The target was an LTXXQ motif family protein from Flavobacteriales.

Target sequence: MKTIHTLILTLFISASIFAQKYDREKIKALKIAHITEQLDLTETEAQKFWPIYNANEDAENELRESSTNRRKDKKPEELSESEAKSLLLAMEKMEKRKVELHSKMLNELFEILPAKKIIKLYQAERSFRQKIFDEYKKRHSKE

Starting minibinder sequence: GKKETKKVAEITKKYLVDMVEKAAKDLKEDPDNGMSEEEIAELTKELMALVEEVYEELLKKAQ

This is the structural model for those sequences.
């Protein structure tokens, strides 16, 4: 019997360097499948949900890339007080922006889903991450 | 019910196909990825096979 768990196992079989370049897309497809299984969306809900979810994922990725460009690895002793303060304020601004993105998605989801289904979304995301982590540990513990 | 779950699985499959097509397009437009068009096509076929397997699993849950 095939399950989403079984399909996750196929991620760890490929030895091709080019198959590894698609690992992000494979993981995303399996996450979307897991969410679909867990949320019990209606047809109307599903049509409206995926554009909202994808747009948030894109915005979060752009924010993450912006944060990486600002963060240059420097030891604290190599920073002036002015530089250290500026870095701390930039980090705070980034955290505020993360909250703003989450709030925007949540407000959009309130328009299309019962709040209890939104809680199920967060639970599904957490359980998916746990499944991926457990499979990763299982394969590396056997070495 | 079960008809609704089948329709949701179809919507999920459409989203996944769109995602795979976008990923393939992005790879073709990024010459720094180191892949030929033939390699991109083969990996895209592999991803589409995965999407089909996901769809079939979602349909089984609707049974």
């Amino acid at each position: 019997m095939k399950t989403i768990h079984t399909l996750i196992l196929t991620l760890f079989i490929s030895a091709s360097i080019f198959a590894q370049k698609y690992d992000r897309e494979k993981i995303k497809a399996l996450k979307i499948a897991h969410i679909t299984e867990q949320l019990d969306l209606t047809e109307t809900e599903a049509q409206k949900f995926w554009p909202i979810y994808n747009a948030n994922e894109d915005a979060e990725n752009e924010l993450r890339e912006s944060s990486t460009n600002r963060r240059k690895d420097k030891k604290p002793e190599e920073l002036s007080e002015s530089e250290a303060k500026s870095l701390l304020l930039a980090m705070e601004k980034m955290e505020k922006r993360k909250v703003e993105l989450h709030s925007k998605m949540l407000n959009e989801l309130f328009e299309i889903l019962p709040a209890k289904k939104i809680i199920k979304l967060y639970q599904a995301e957490r359980s998916f991450r746990q499944k991926i982590f457990d499979e990763y540990k299982k394969r590396h513990s056997k070495e | 019910g079960k008809k609704e779950t089948k329709k949701v699985a179809e919507i999920t499959k459409k989203y996944l196909v769109d995602m795979v097509e976008k990923a393939a397009k992005d790879l073709k437009e990024d010459p720094d990825n180191g892949m030929s068009e033939e390699e991109i096509a083969e990996l895209t076929k592999e991803l589409m096979a995965l999407v089909e397997e996901v769809y079939e699993e979602l349909l089984k849950k609707a049974q």

All structures and effects on binding described here were computed predictions, not measurements.

## Variant 1: L58K

Leu58, in the binder's second helix, lay against target Thr36. Swapping it for lysine was predicted to destabilize the complex severely, so the starting design remained the parent, the design on which the next swap was made. The variant could not be placed reliably on the target, perhaps because a charged side chain suited this spot less than a compact hydrophobic one.

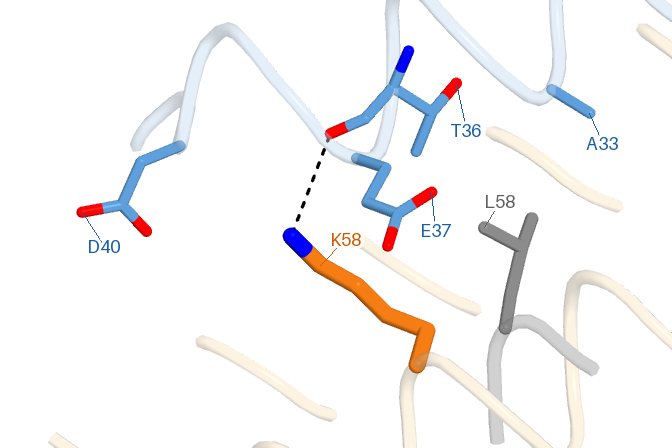
L58K near target Thr36 and Glu37, with the old side chain in gray, the new one in orange and target residues in blue. Only one of the repeated predictions is pictured each time, with dashes for its possible hydrogen bonds; the text follows the consensus of the predictions, so the two can differ.

## Variant 2: V54F

One turn earlier, binder Val54 touched target Ala33. With phenylalanine there, predicted affinity fell steeply, and the swap was dropped. No dependable binding arrangement emerged; the rigid ring was probably too bulky for the space beside the target helix.

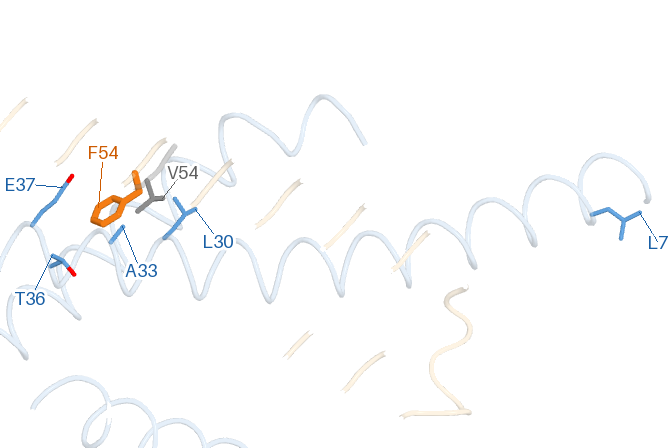
V54F among target Leu7, Leu30, Ala33, Thr36 and Glu37.

## Variant 3: T12V

Thr12, in the binder's first helix, rested against target Thr36 and hydrogen-bonded to it. Replacing it with valine was computed to be highly unfavorable, leaving the parent unchanged. The variant's position on the target was uncertain. Valine has nearly threonine's shape but lacks its hydroxyl, which suggested that the hydrogen bond mattered.

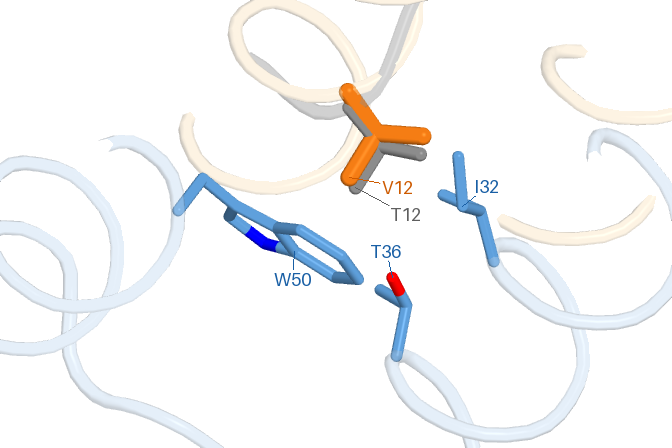
T12V with target Ile32, Thr36 and Trp50.

## Variant 4: V54N

Binder Val54, the neighbor of target Ala33, was next changed to asparagine. This variant was predicted to bind far worse and was discarded. Its interface could not be modelled with confidence. An amide is costly to bury without hydrogen-bond partners, and alanine's methyl group offers none, a likely cause.

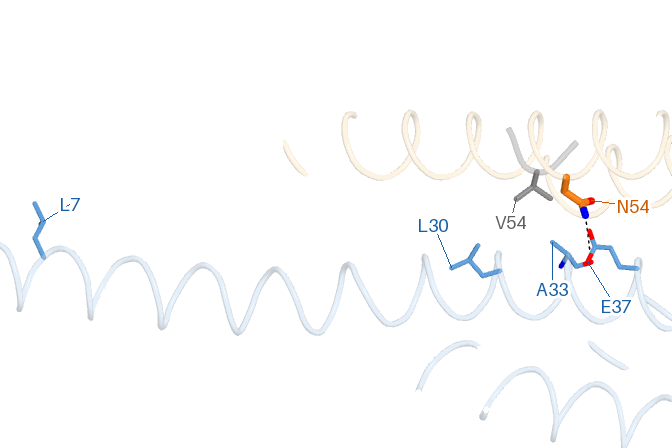
V54N with target Leu7, Leu30, Ala33 and Glu37.

## Variant 5: L47D

Aspartate replaced Leu47, which sat midway along the binder's second helix against target Tyr22, Glu25 and Lys26. Predicted affinity dropped sharply, and leucine stayed. No convincing complex formed in the prediction. Leucine had probably covered the nonpolar parts of those residues, whereas aspartate would bring a negative charge close to target Glu25.

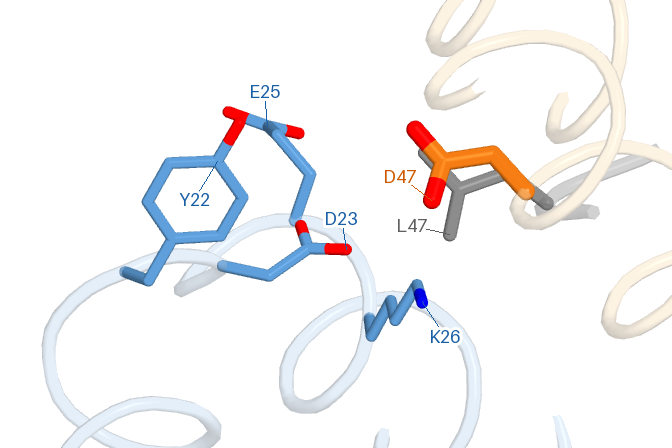
L47D facing target Tyr22, Asp23, Glu25 and Lys26.

## Variant 6: L43Y

Leu43, earlier in the same binder helix, contacted target Phe18 and Tyr22. The swap to tyrosine was predicted to stabilize the complex greatly, and this variant became the parent.

Binder Tyr43 gave up target Phe18 but stayed against Tyr22 and hydrogen-bonded to its backbone. Elsewhere, binder Met35 gained a contact with target Tyr22, and binder Leu50 with target Leu30. A ring offering both a broad surface and a hydroxyl may have seated the binder more snugly.

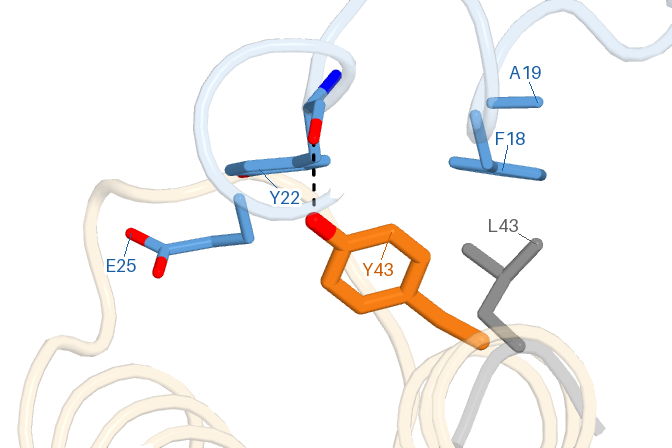
L43Y beside target Phe18, Ala19, Tyr22 and Glu25.

## Variant 7: I11V

Ile11, in the binder's first helix, met target Glu43, Ala46 and Gln47. Shortening it to valine left predicted affinity about level, and the swap was not kept. Val11 still reached target Ala46 and Gln47, though not Glu43, and a few contacts shifted elsewhere. Isoleucine's extra carbon appeared dispensable.

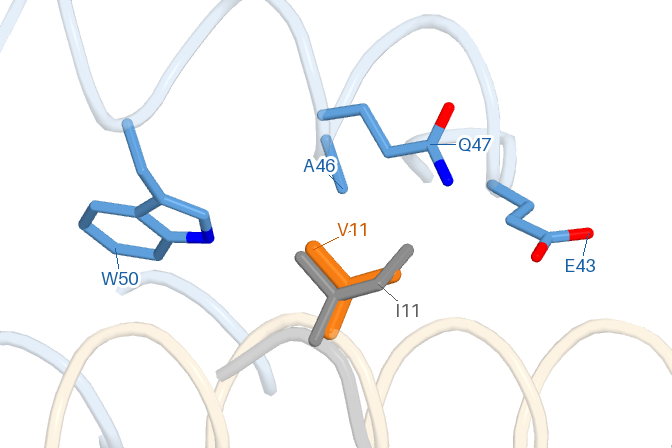
I11V with target Glu43, Ala46, Gln47 and Trp50.

## Variant 8: L50V

In the parent's second helix, Leu50 leaned on target Lys26 and Leu30. Valine here was computed to be strongly unfavorable and was rejected. It made no lasting contact with the target, presumably for lack of reach. Binder Ala23 and Glu57 also lost target Glu25 and Ile4, respectively, although binder Leu58 picked up target Glu37.

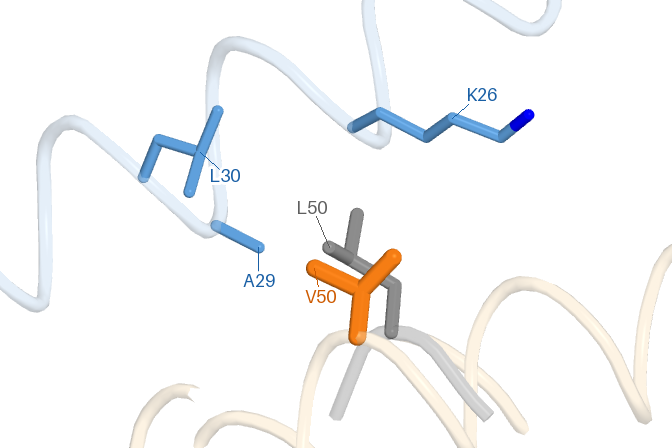
L50V opposite target Lys26, Ala29 and Leu30.

## Variant 9: I11F

Binder Ile11, lying against target Glu43, Ala46 and Gln47, was now enlarged to phenylalanine. The result was predicted to bind much worse, so the parent stood.

The ring kept target Ala46 and Gln47, but contacts along the first helix rearranged. Among the changes, binder Val8 traded target Ala46 for Glu43, and binder Thr12 lost its hydrogen bond to target Thr36. Since valine had been tolerated, excess bulk was the likely problem.

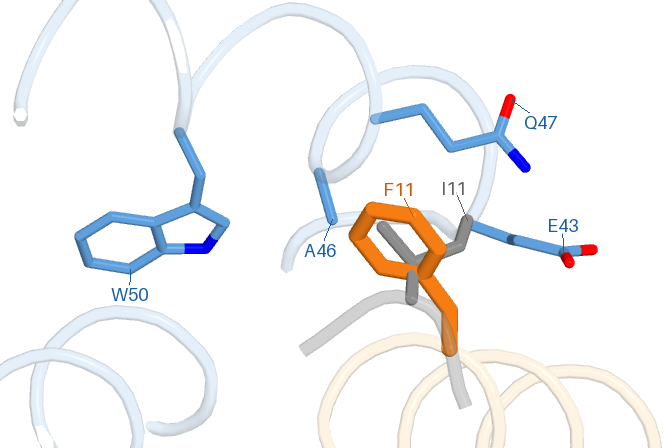
I11F with target Glu43, Ala46, Gln47 and Trp50.

## Variant 10: L58Y

Tyrosine took the place of binder Leu58, next to target Thr36. The swap was predicted to destabilize the complex markedly and was set aside. There was no trustworthy placement from which to read contacts. Together with the lysine result, this suggested a preference for leucine's size and aliphatic character.

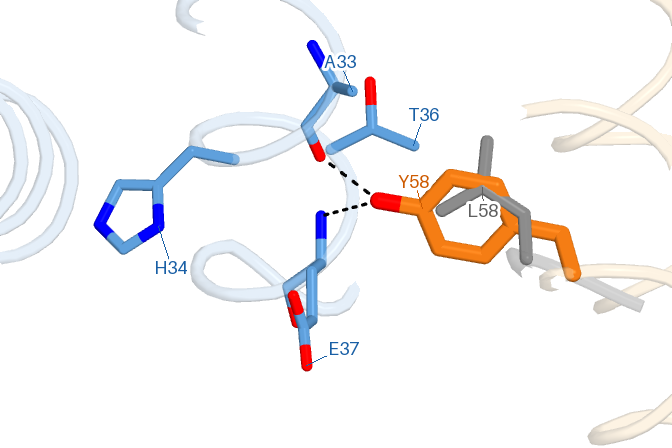
L58Y near target Ala33, His34, Thr36 and Glu37.

## Variant 11: G34L

Gly34, in the loop between the binder's helices, had no consistent target contact. When it became leucine, predicted affinity fell a long way, and glycine was retained. Leu34 only grazed target Phe18, while binder Leu27 lost target Tyr22. Glycine allows backbone angles that leucine resists, so the loop may have been strained.

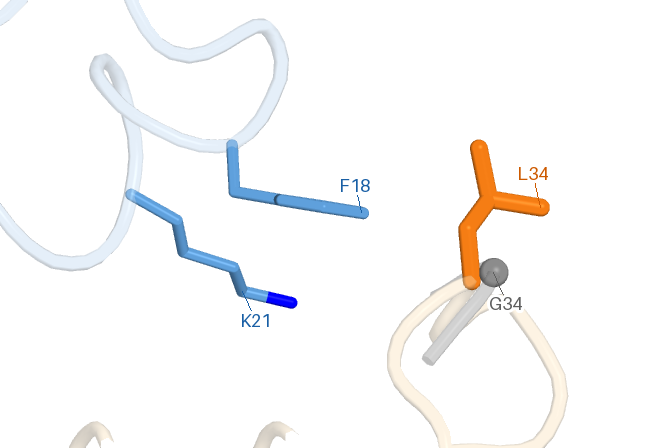
G34L near target Phe18 and Lys21.

## Variant 12: L50G

Changing binder Leu50 to glycine removed the side chain that touched target Lys26 and Leu30. This was computed to be very unfavorable and was not carried forward. The binder's placement became unreliable. As with valine, lost reach was a plausible reason, and glycine may also have loosened the helix.

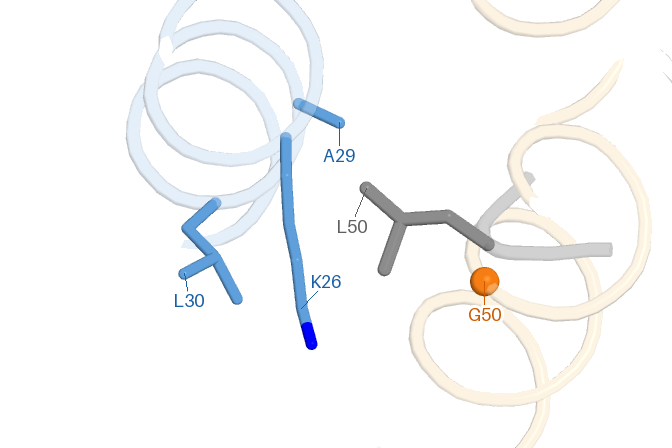
L50G opposite target Lys26, Ala29 and Leu30.

## Variant 13: M35I

Met35, in the binder's loop, spanned target Phe18 and Tyr22. An isoleucine variant was predicted to bind far worse than the parent, which was kept. Ile35 touched only target Phe18, which binder Tyr43 now also contacted. The shorter, branched side chain apparently could not extend to target Tyr22 as flexible methionine did.

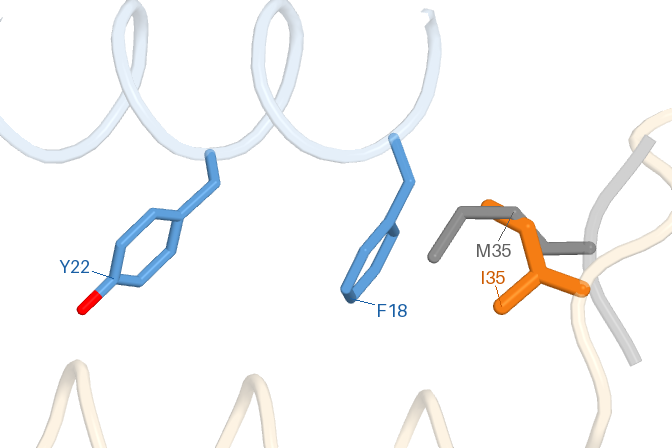
M35I beside target Phe18 and Tyr22.

## Variant 14: L16M

Leu16, in the binder's first helix, nestled against target Ala29 and Ile32. Predicted affinity fell with methionine, and the swap was dropped. Met16 kept both partners, so local contacts did not explain the decline. Farther away, binder Leu27 lost target Tyr22, and binder Met35 lost target Phe18.

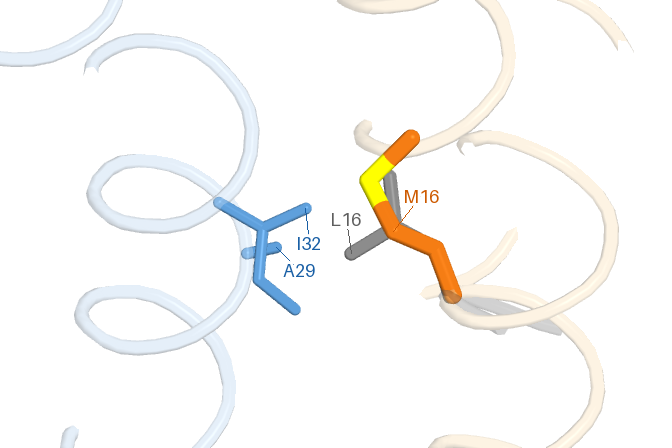
L16M against target Ala29 and Ile32.

## Variant 15: V54I

Binder Val54, still touching target Ala33, was swapped for isoleucine. Predicted affinity rose, and the variant carrying L43Y/V54I became the parent.

Ile54 reached target Ala29 and Leu30 as well as Ala33. One added carbon probably filled spare hydrophobic space without phenylalanine's bulk or asparagine's polarity. The distant contacts lost with L16M disappeared here too, so their loss alone was unlikely to explain that earlier decline.

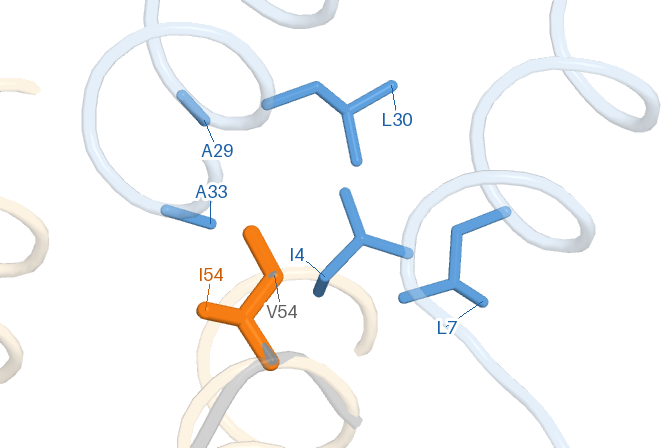
V54I among target Ile4, Leu7, Ala29, Leu30 and Ala33.

## Variant 16: M19Q

Met19, in the binder's first helix, lay across target Lys28 and Ala29. Glutamine was computed to be roughly neutral and was not adopted. Gln19 merely brushed target Lys28 and Asn54, which suggested that methionine's closer packing contributed little.

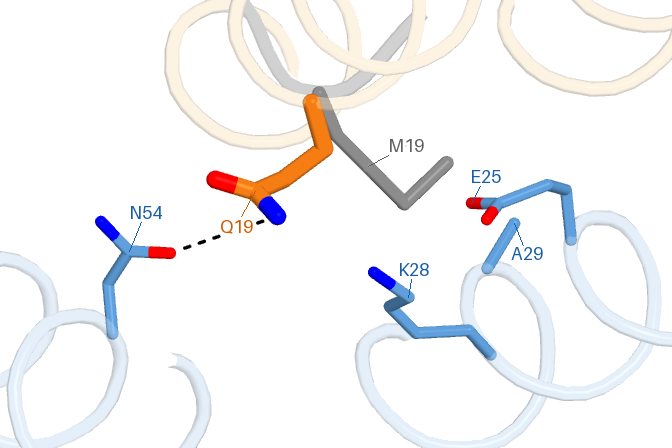
M19Q with target Glu25, Lys28, Ala29 and Asn54.

## Variant 17: N33S

Serine replaced Asn33, a binder loop residue with no persistent target contact. Predicted affinity was essentially unchanged, and the parent was kept. Ser33 made only a marginal contact with target Lys21, consistent with a position outside the main interface.

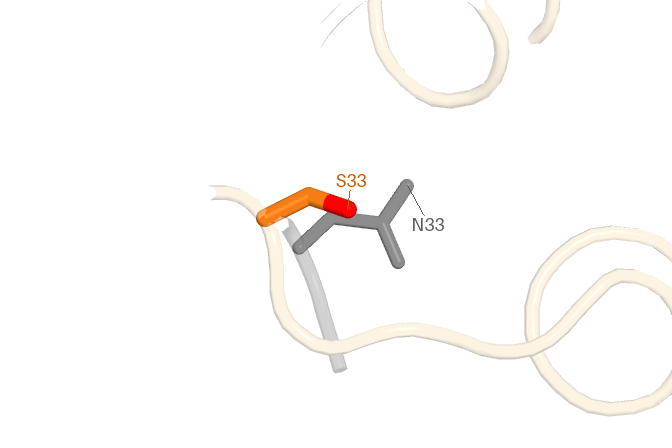
N33S, with no target residue close enough to be drawn.

## What the predictions favored

The best design carried L43Y/V54I and was predicted to bind far better than the start, with a confidently modelled interface.

Final sequence: GKKETKKVAEITKKYLVDMVEKAAKDLKEDPDNGMSEEEIAEYTKELMALVEEIYEELLKKAQ

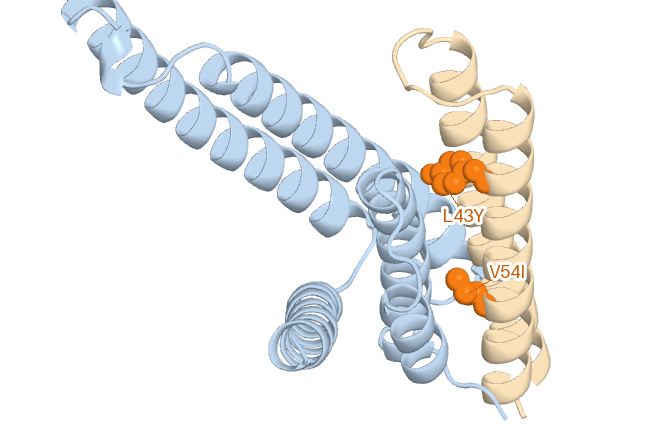
The final complex, with the target in pale blue, the binder in pale orange and the L43Y/V54I side chains as orange spheres.

The predictions favored a row of well-fitted, largely hydrophobic side chains on the binder's second helix. Tyr43 lay against target Tyr22 and Glu25, although its earlier backbone hydrogen bond was absent from the final model. Leucine was preferred at binder positions 47 and 50, around target Lys26, and at 58, beside target Thr36. Binder position 54 did best with isoleucine, covering target Ala29, Leu30 and Ala33.

On the binder's first helix, they favored isoleucine or valine at 11, a threonine at 12 able to hydrogen-bond to target Thr36, and leucine at 16. The binder's loop fared best with Gly34 and Met35 intact, while positions 19 and 33 tolerated the polar swaps tried.

The binder changes to avoid, by these predictions, were charge at 47 or 58, a polar amide at 54, shorter side chains at 35 or 50, and aromatic rings at 11, 54 or 58.